# Lab notebook: a three-helix minibinder against a *Rhodococcus opacus* integrase/recombinase

The target was an integrase/recombinase from *Rhodococcus opacus*, possibly a single domain of it. Enzymes of this kind cut and rejoin DNA. The binder was a minibinder of 63 residues.

Target sequence: MVTVSELVSALDAELVRLGDKPSTMVWYRGCWRRLERFFASRGVQEFSVNLAMEWVDQACGGFFAKEQAGTLKPTDVYLFRVAQMLDDFAVHGAVLRRYSRTVDRLTTDQAGIVARFRAWLRAAGCAASTVRTYDTVSGAPPRV

Starting binder sequence: MSEEELKIIFKSFKKQVKIVKNGGKVSESERELALERIDMIIGEVGKHLSSEDFYEFIEKAKQ

A model of the two together, with the target as the first chain:
């Protein structure tokens, strides 16, 4: 079990170790404080990406609706990235720098590897009866 | 990216691949987040690995 407070503390220390600028750290700490307040308002101390994304949606005035409509502002995207960074750190134990357009920077050979891997993932997922597809009409959600 | 960071990222990458493969056991939003994590890990790792090492990273996660 990882509390949001423990996760924030650990990520703060790691970003300092990585040499992030003081002004950037001030901004992160402000965002984390807001996120922690949101978790506390829900009576939740354990970090979860689902609740963090609820915070993003509320803070942006409808992040996912804006994403679908193509009306996201840069500040909306920055808040989303704050939640992603916490989740990345909780899941991977590492800070992923998502500021590069990474798919645009893959070599031709690497892009081919990715394309075949994505095809393999899709085929494997279809065997599990849950389909992430572009033409699938929304059915009943998967059951645990 | 250090060898230690890459090992940590690989463990996480393999976990996300397993979530997508066994998708009927998680919510649709959890599966979508796993797919997003996969895409982001691929992009980050691809910057630091040769095509040969990148291929191995991907193929090992299928196992």
């Amino acid at each position: 079990m990882v509390t949001v407070s423990e996760l924030v503390s650990a990520l703060d220390a790691e970003l300092v170790r990585l040499g992030d600028k003081p002004s950037t750290m001030v901004w992160y700490r402000g965002c984390w404080r807001r996120l922690e307040r949101f978790f506390a308002s829900r009576g939740v101390q354990e970090f979860s990406v689902n609740l963090a994304m609820e915070w993003v949606d509320q803070a942006c005035g409808g992040f996912f609706a804006k994403e679908q409509a193509g009306t996201l502002k840069p500040t909306d995207v920055y808040l989303f990235r704050v939640a992603q960074m916490l989740d990345d750190f909780a899941v991977h134990g590492a800070v992923l720098r998502r500021y590069s357009r990474t798919v645009d920077r893959l070599t031709t050979d690497q892009a081919g590897i990715v394309a075949r891997f994505r095809a393999w993932l899709r085929a494997a997922g279809c065997a599990a009866s849950t389909v992430r597809t572009y033409d699938t009409v929304s059915g009943a959600p998967p059951r645990v | 990216m250090s060898e230690e960071e890459l090992k940590i990222i690989f463990k996480s990458f393999k976990k996300q691949v397993k979530i997508v493969k066994n998708g009927g056991k998680v919510s649709e939003s959890e599966r979508e987040l796993a797919l997003e994590r996969i895409d982001m890990i691929i992009g980050e790792v691809g910057k630091h690995l040769s095509s040969e090492d990148f291929y191995e990273f991907i193929e090992k996660a299928k196992q």

Every structure and every binding outcome below was computed; nothing was measured, and whether any of these designs really binds is unknown.

## The site

The target surface was mostly helical. One stretch offered V49, N50, M53 and E54, another F63, F64, E67 and Q68, and a third F80, Q84, D87, D88, V91 and H92. A further helical region ran from D109 to A124 and included I113, V114, F117, R118, W120 and L121. Loops carrying A94, L96, R98, Y99, S100, R101 and T107 completed the site. It was therefore a greasy, aromatic-rich surface edged with both acids and arginines.

The binder had three helices. The starting design had no reliable predicted placement on the target, so its contacts could not be read. Each mutant was compared with the best design so far, called the reference, and replaced it only when predicted to be better.

## S12I/K21R/S29I

Our model estimated that S12I/K21R/S29I boosted binding, and this mutant became the reference. The swaps fell on helix 1 (S12, K21) and at the start of helix 2 (S29). With no dependable earlier pose, only the new contacts could be described. I12 lay against target H92, and I29 reached M53 and F64. R21 covered W120, L121 and A124, and its side chain hydrogen-bonded to the backbone of W120. We inferred that nonpolar side chains suited this greasy surface better than serines, though the three swaps were not separated.

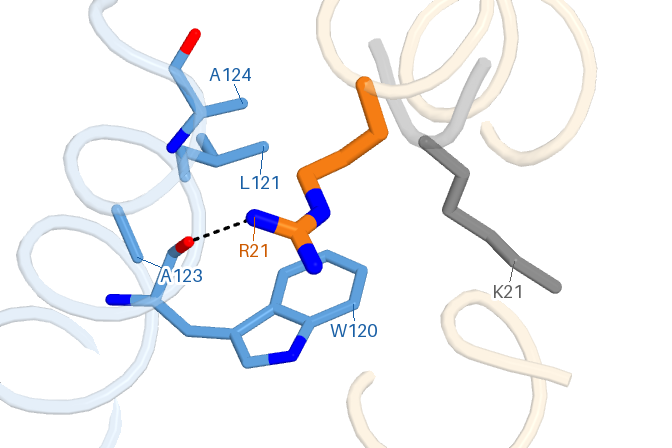
K21R on the binder, with the old side chain in gray, the new one in orange, and target residues W120, L121, A123 and A124 in blue. Throughout, dashed lines are the polar contacts of just the one model drawn; some don't hold up in repeat predictions, and the text doesn't count them.

## E28M/E36P/E44W

For binding to the target, E28M/E36P/E44W was predicted to be harmful, so the reference stood. All three swaps were on helix 2. In the reference, E28 had no lasting contact with the target, E36 rested on F80, and E44 lightly met R98. The mutant had no trustworthy pose, so its new contacts were unknown. One likely contributor was P36, because proline tends to disrupt a helix, but the swaps came together and none could be blamed alone.

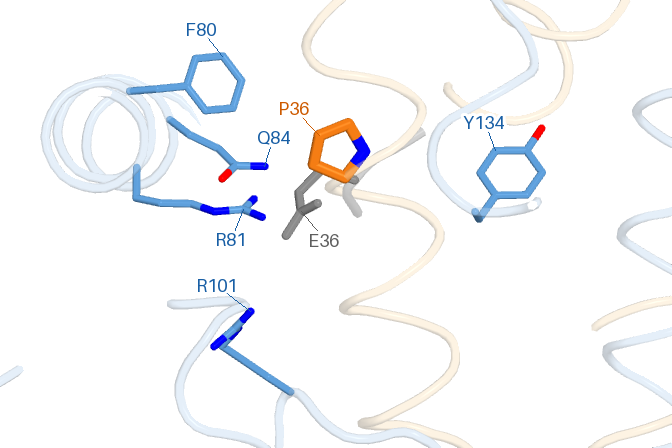
E36P on the binder, with target residues F80, R81, Q84, R101 and Y134.

## L33P/S50A/I58L

Scoring of L33P/S50A/I58L placed it below the running best in predicted binding, and the reference was kept. L33, on helix 2, had sat against V49, F80 and Q84. S50, in the loop before helix 3, had only a slight contact with Q110. I58, on helix 3, had covered I113 and F117. The model could not place the mutant with confidence, so the fate of these contacts was unclear. Proline within helix 2 was again a plausible cause, inferred rather than isolated.

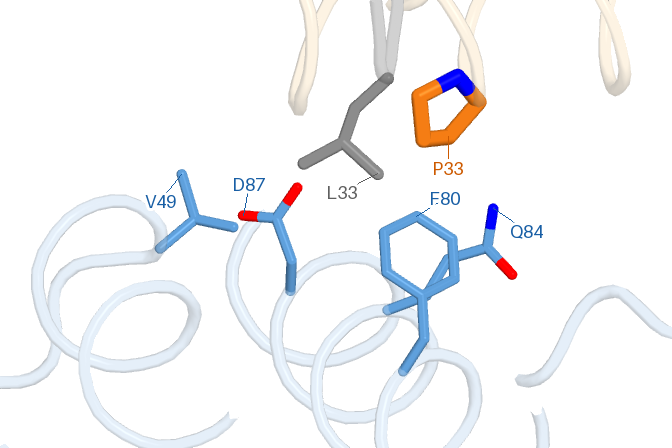
L33P on the binder, with target residues V49, F80, Q84 and D87.

## E36Y/M40W

E36Y/M40W left the binder's predicted hold on the target about as it was, so the reference did not change. Both positions were on helix 2. E36 had touched F80; Y36 kept that contact and added F63 and Y134. M40 had rested on L96 and R97, whereas W40 moved to R98. Elsewhere, the binder's I42 gained V114. The contacts alone did not explain why this larger aromatic surface brought no predicted gain.

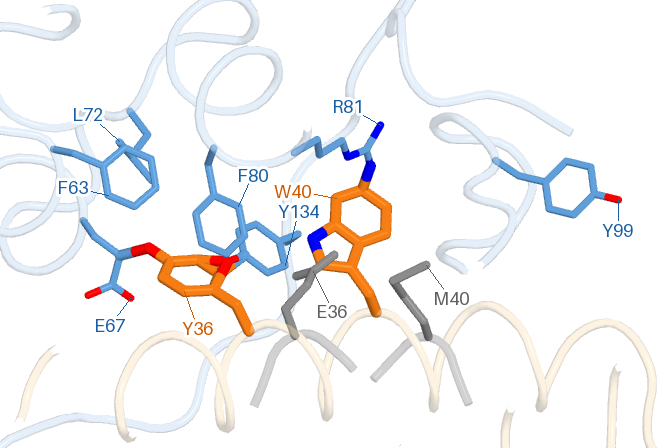
E36Y and M40W on the binder, with target residues F63, E67, L72, F80, R81, Y99 and Y134.

## K62M

In the event of K62M, affinity for the target would probably decrease, according to the prediction, and the reference stayed. K62 was near the end of helix 3, where it lay over the aromatic residues F117 and W120. The mutant's pose was too uncertain to show what M62 did there. Since this was a single swap, the predicted loss belonged to position 62. We inferred that lysine's positive charge suited the electron-rich rings, which methionine could not match.

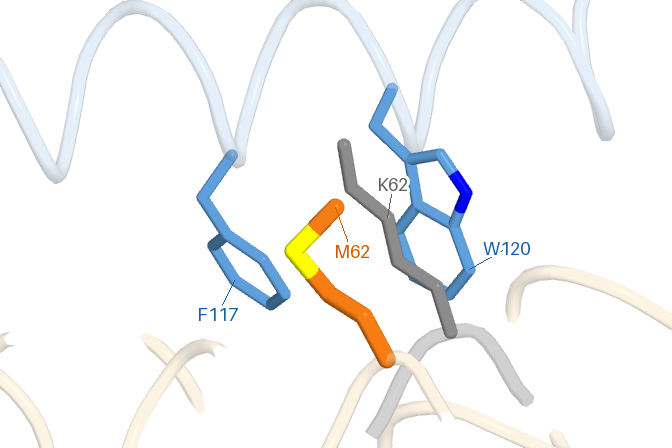
K62M on the binder, with target residues F117 and W120.

## L35K/E36I

Our model estimated that L35K/E36I boosted binding, making this mutant the new reference. The swaps were neighbors on helix 2. L35 had only brushed L121 and A127, and K35 made no steady contact. E36 had rested on F80; I36 kept F80 and added E67. A nonpolar side chain probably suited F80 better than a charged one, but the paired swap at position 35 left the credit unsettled.

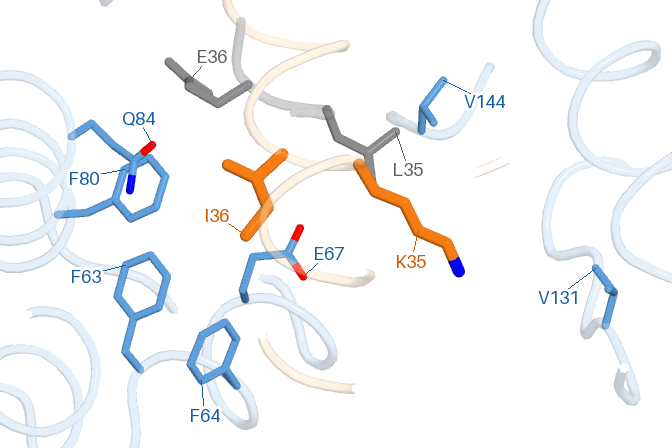
E36I and L35K on the binder, with target residues F63, F64, E67, F80, Q84, V131 and V144.

## E44L

For binding to the target, E44L was predicted to be harmful, and the reference was retained. Position 44 was toward the end of helix 2, facing the target's arginine-bearing loop. E44 had lain against R98, while L44 shifted to Y99. As the only swap, it bore the predicted loss by itself. We inferred that giving up a negative charge beside positively charged R98 cost more than the new contact with Y99 returned.

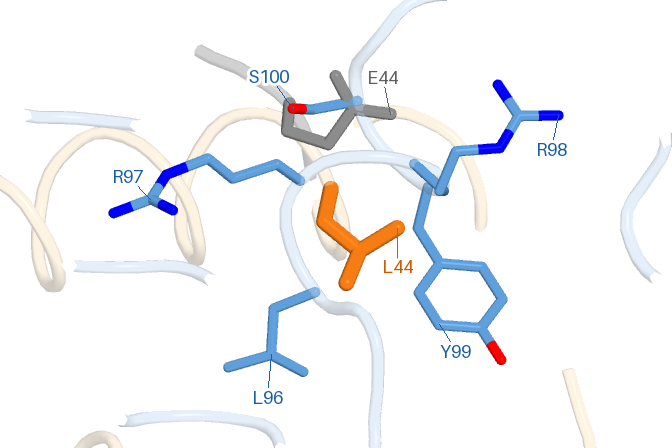
E44L on the binder, with target residues L96, R97, R98, Y99 and S100.

## L33K/L49F

Scoring of L33K/L49F placed it far below the running best in predicted binding, so the reference remained. On helix 2, L33 had covered V49, M53 and F80. In the loop before helix 3, L49 had made a hydrogen bond from its backbone to Q110. Neither new side chain could be located reliably. A charged lysine probably fitted poorly among V49, M53 and F80, although L49F may also have contributed.

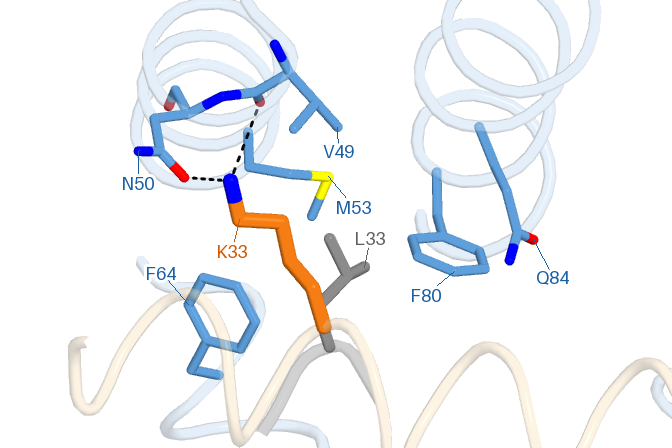
L33K on the binder, with target residues V49, N50, M53, F64, F80 and Q84.

## E44D/G46S

E44D/G46S left the binder's predicted hold on the target tighter, and it became the reference. Both swaps were near the end of helix 2. E44 had rested on R98; D44 instead met Y99 and S100, and its side chain hydrogen-bonded to the backbone of both. S46 kept the backbone hydrogen bond to Q110 that G46 had made. Nearby, the binder's K47 gained a hydrogen bond to S100, while I12 lost its contact with L96. The added polar bonds offered a likely reason, but the swaps were not tested apart.

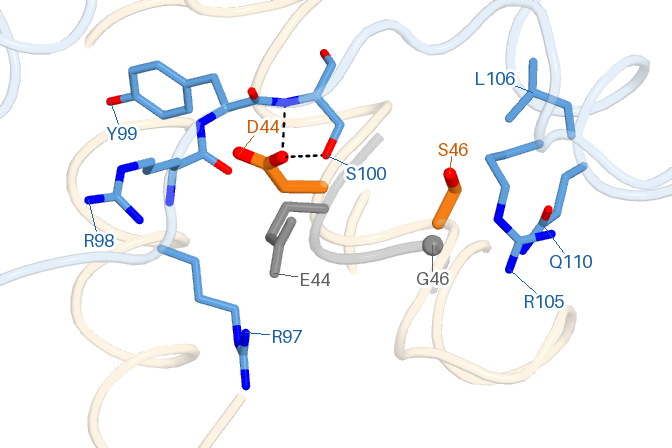
E44D and G46S on the binder, with target residues R97, R98, Y99, S100, R105, L106 and Q110.

## R21K/R37T/F54Y

In the event of R21K/R37T/F54Y, affinity for the target would probably decrease by a large margin, so the reference held. On helix 1, R21 had covered W120, L121 and A124 and hydrogen-bonded to the backbone of W120. On helix 2, R37 had formed a salt bridge with D87 and a hydrogen bond to Q84. On helix 3, F54 had met Q110, I113 and V114. The mutant had no dependable pose. Loss of R37's positive charge opposite D87 was one plausible cause among three swaps.

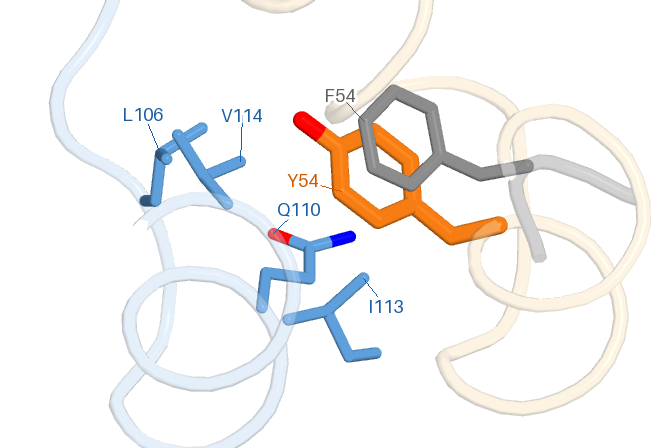
F54Y on the binder, with target residues L106, Q110, I113 and V114.

## L33Y

Our model estimated that L33Y boosted binding, and the mutant became the reference. On helix 2, L33 had touched M53 and F80; Y33 kept both and added V49. Around it, the binder's R37 gained contacts with F80 and Q84 and exchanged its salt bridge with D87 for one with D88. M40 lost Y99, and D44 lost its hydrogen bond to the backbone of Y99. This was a single swap, so the predicted gain was its own. Tyrosine's larger aromatic surface was a tentative reason.

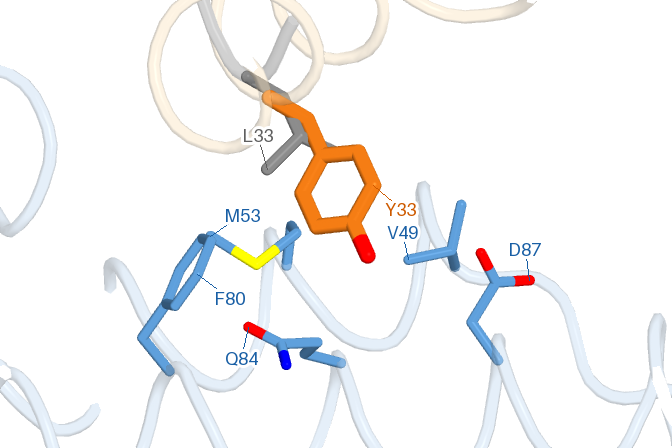
L33Y on the binder, with target residues V49, M53, F80, Q84 and D87.

## I29V/Y33K

For binding to the target, I29V/Y33K was predicted to be very harmful, and the reference was kept. On helix 2, I29 had lain against E54 and F64, while V29 held no steady contact. Y33 had covered V49, M53 and F80, whereas K33 merely skimmed N50. E32 also lost F64. D44 gained a salt bridge with R81, and K47 no longer sat near the like-charged R98, yet neither change rescued the prediction. We inferred that the loss of nonpolar contact outweighed them.

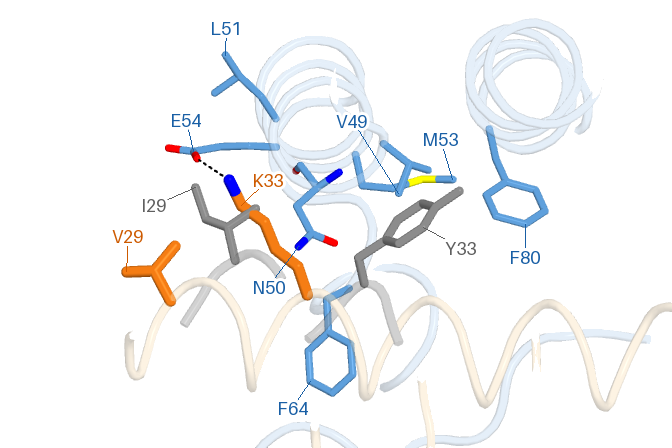
Y33K and I29V on the binder, with target residues V49, N50, L51, M53, E54, F64 and F80.

## Y33Q/I58Y/K62F

Scoring of Y33Q/I58Y/K62F placed it far below the running best in predicted binding, so the reference stood. On helix 2, Q33 kept M53 and F80 and traded V49 for F64. On helix 3, Y58 kept I113 and F117 and added V114, while F62 kept F117 and W120 and added P141 and P142. The binder also shifted on the target, and S46 lost its backbone hydrogen bond to Q110. Since the swapped residues stayed well occupied, the contacts did not account for so large a predicted drop.

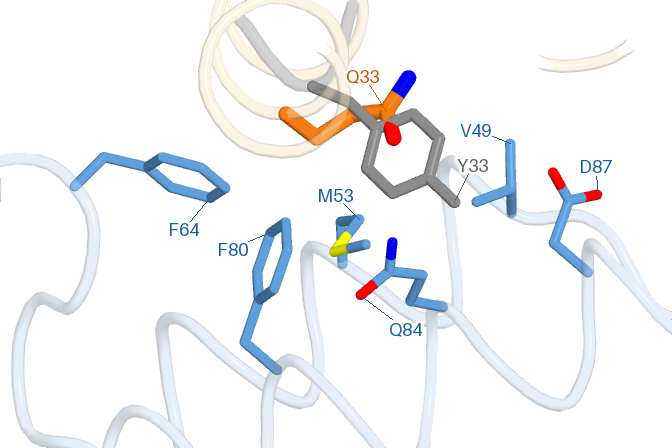
Y33Q on the binder, with target residues V49, M53, F64, F80, Q84 and D87.

## R31Y/Y33F/D39Q

R31Y/Y33F/D39Q left the binder's predicted hold on the target looser, and the reference was unchanged. All three swaps were on helix 2, and the pose shifted. Neither R31 nor Y31 had a steady contact. F33 kept M53 and F80 but lost V49. D39 had formed a salt bridge with R118 and touched V131 and Y134; Q39 kept only a hydrogen bond to R118. Loss of the charge pairing with R118 was a likely contributor, though not an isolated one.

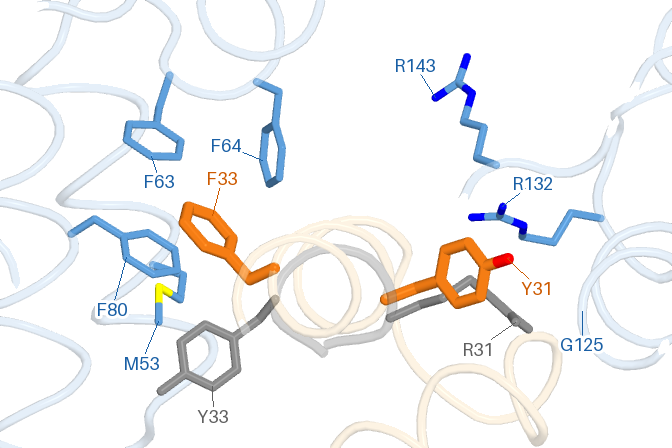
Y33F and R31Y on the binder, with target residues M53, F63, F64, F80, G125, R132 and R143.

## E32D/K35Q

In the event of E32D/K35Q, affinity for the target would probably stay put, and the reference was retained. On helix 2, D32 kept E32's contact with F64 while no longer crowding the like-charged E67. K35 had no steady contact, and Q35 only grazed L121. D44 gained a hydrogen bond to the backbone of S100, while I8 lost L96. The small contact changes at the swapped positions probably explained the level prediction.

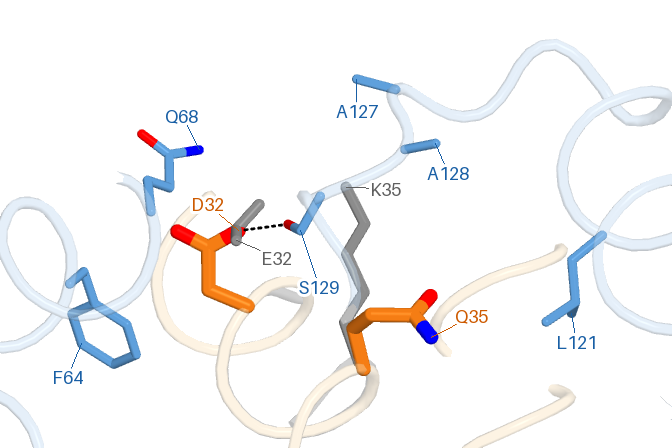
E32D and K35Q on the binder, with target residues F64, Q68, L121, A127, A128 and S129.

## Y33A/D39E

Our model estimated that Y33A/D39E did not change binding appreciably, so the reference remained. On helix 2, A33 lost V49 but kept M53 and F80 and added F64. E39 preserved the salt bridge with R118, although D39's contacts with V131 and Y134 disappeared. Elsewhere, S27 gained a hydrogen bond to N50, I29 gained M53, and I38 gained L121. We inferred that these nonpolar gains helped offset the smaller side chain. The result also cautioned against treating tyrosine's size at position 33 as indispensable.

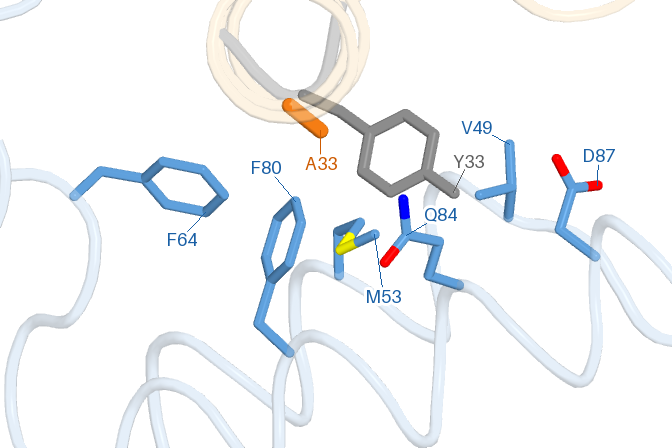
Y33A on the binder, with target residues V49, M53, F64, F80, Q84 and D87.

## K15R/D44L/S51T

For binding to the target, K15R/D44L/S51T was predicted to be beneficial, and it became the reference. On helix 1, K15 had no steady contact, while R15 reached V91. On helix 2, L44 still met R98 but gave up D44's salt bridge with it. On helix 3, T51 lost S51's hydrogen bond to T107 and lightly touched T107, D109, Q110 and I113. The binder's E5 gained a salt bridge with R98, and S27 a hydrogen bond to N50. Perhaps E5 supplied the negative charge that position 44 had lost, but no single swap could be credited.

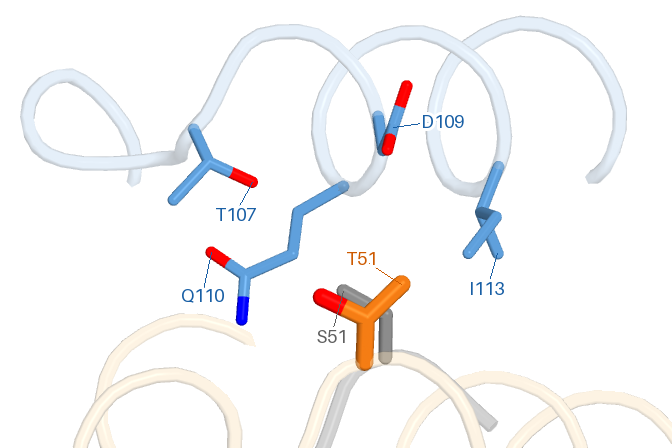
S51T on the binder, with target residues T107, D109, Q110 and I113.

## E30V/I36V

Scoring of E30V/I36V placed it about level with the running best in predicted binding, so the reference was kept. Both swaps were on helix 2. E30 had rested on V49; V30 kept that contact and added N50. V36 held the same three residues as I36: F64, E67 and F80. I29 also gained M53, and Y33 a hydrogen bond to D87. Valine's similar nonpolar character probably accounted for the little change at position 36.

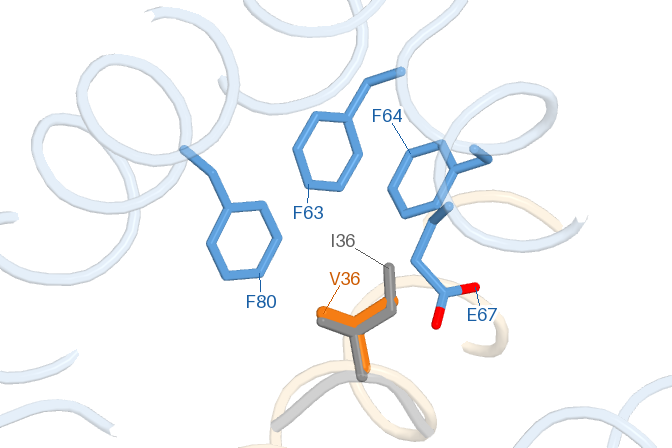
I36V on the binder, with target residues F63, F64, E67 and F80.

## The overall best

K15R/D44L/S51T, built on the earlier accepted swaps, was the best design overall, predicted to bind far better than the start and with a confident modelled interface.

Final binder sequence: MSEEELKIIFKIFKRQVKIVRNGGKVSEIEREYAKIRIDMIIGLVSKHLSTEDFYEFIEKAKQ

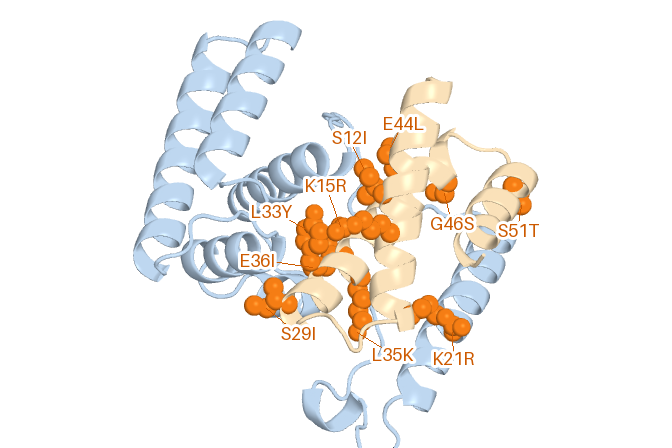
The whole final complex, with the target in pale blue, the binder in pale orange, and the side chains that differ from the start as orange spheres.

## What this target wants from a binder

The predictions favored a nonpolar center on helix 2. I29 and I36 met the target's F64, with I36 also on F80, while Y33 covered V49, M53 and F80. At position 33, tyrosine beat leucine in a direct comparison, yet alanine came out level alongside D39E, so bulk was not a strict requirement. Lysine there appeared only in strongly losing mutants, and proline at 33 or 36 only in losing ones. At 36, isoleucine and valine both looked acceptable.

On helix 3, the predictions favored keeping F54 and I58 against the I113 region, and K62 over F117 and W120. Methionine at 62 lost on its own; the other replacements at these positions lost in company, so their separate costs remained uncertain. On helix 1, I12 and R21 belonged to the favored interface, with R21 serving both the greasy surface and the backbone of W120.

Charge needed matching at the edges. The predictions favored R37 facing the target's D87 or D88, and an acid at 39 facing R118. Near R98, a negative charge looked useful, but its position could vary: leucine at 44 lost alone, then appeared in the best design, where E5 paired with R98. The advice is to judge position 44 together with E5, to keep lysine out of the V49/M53/F80 patch, and to avoid proline within helix 2.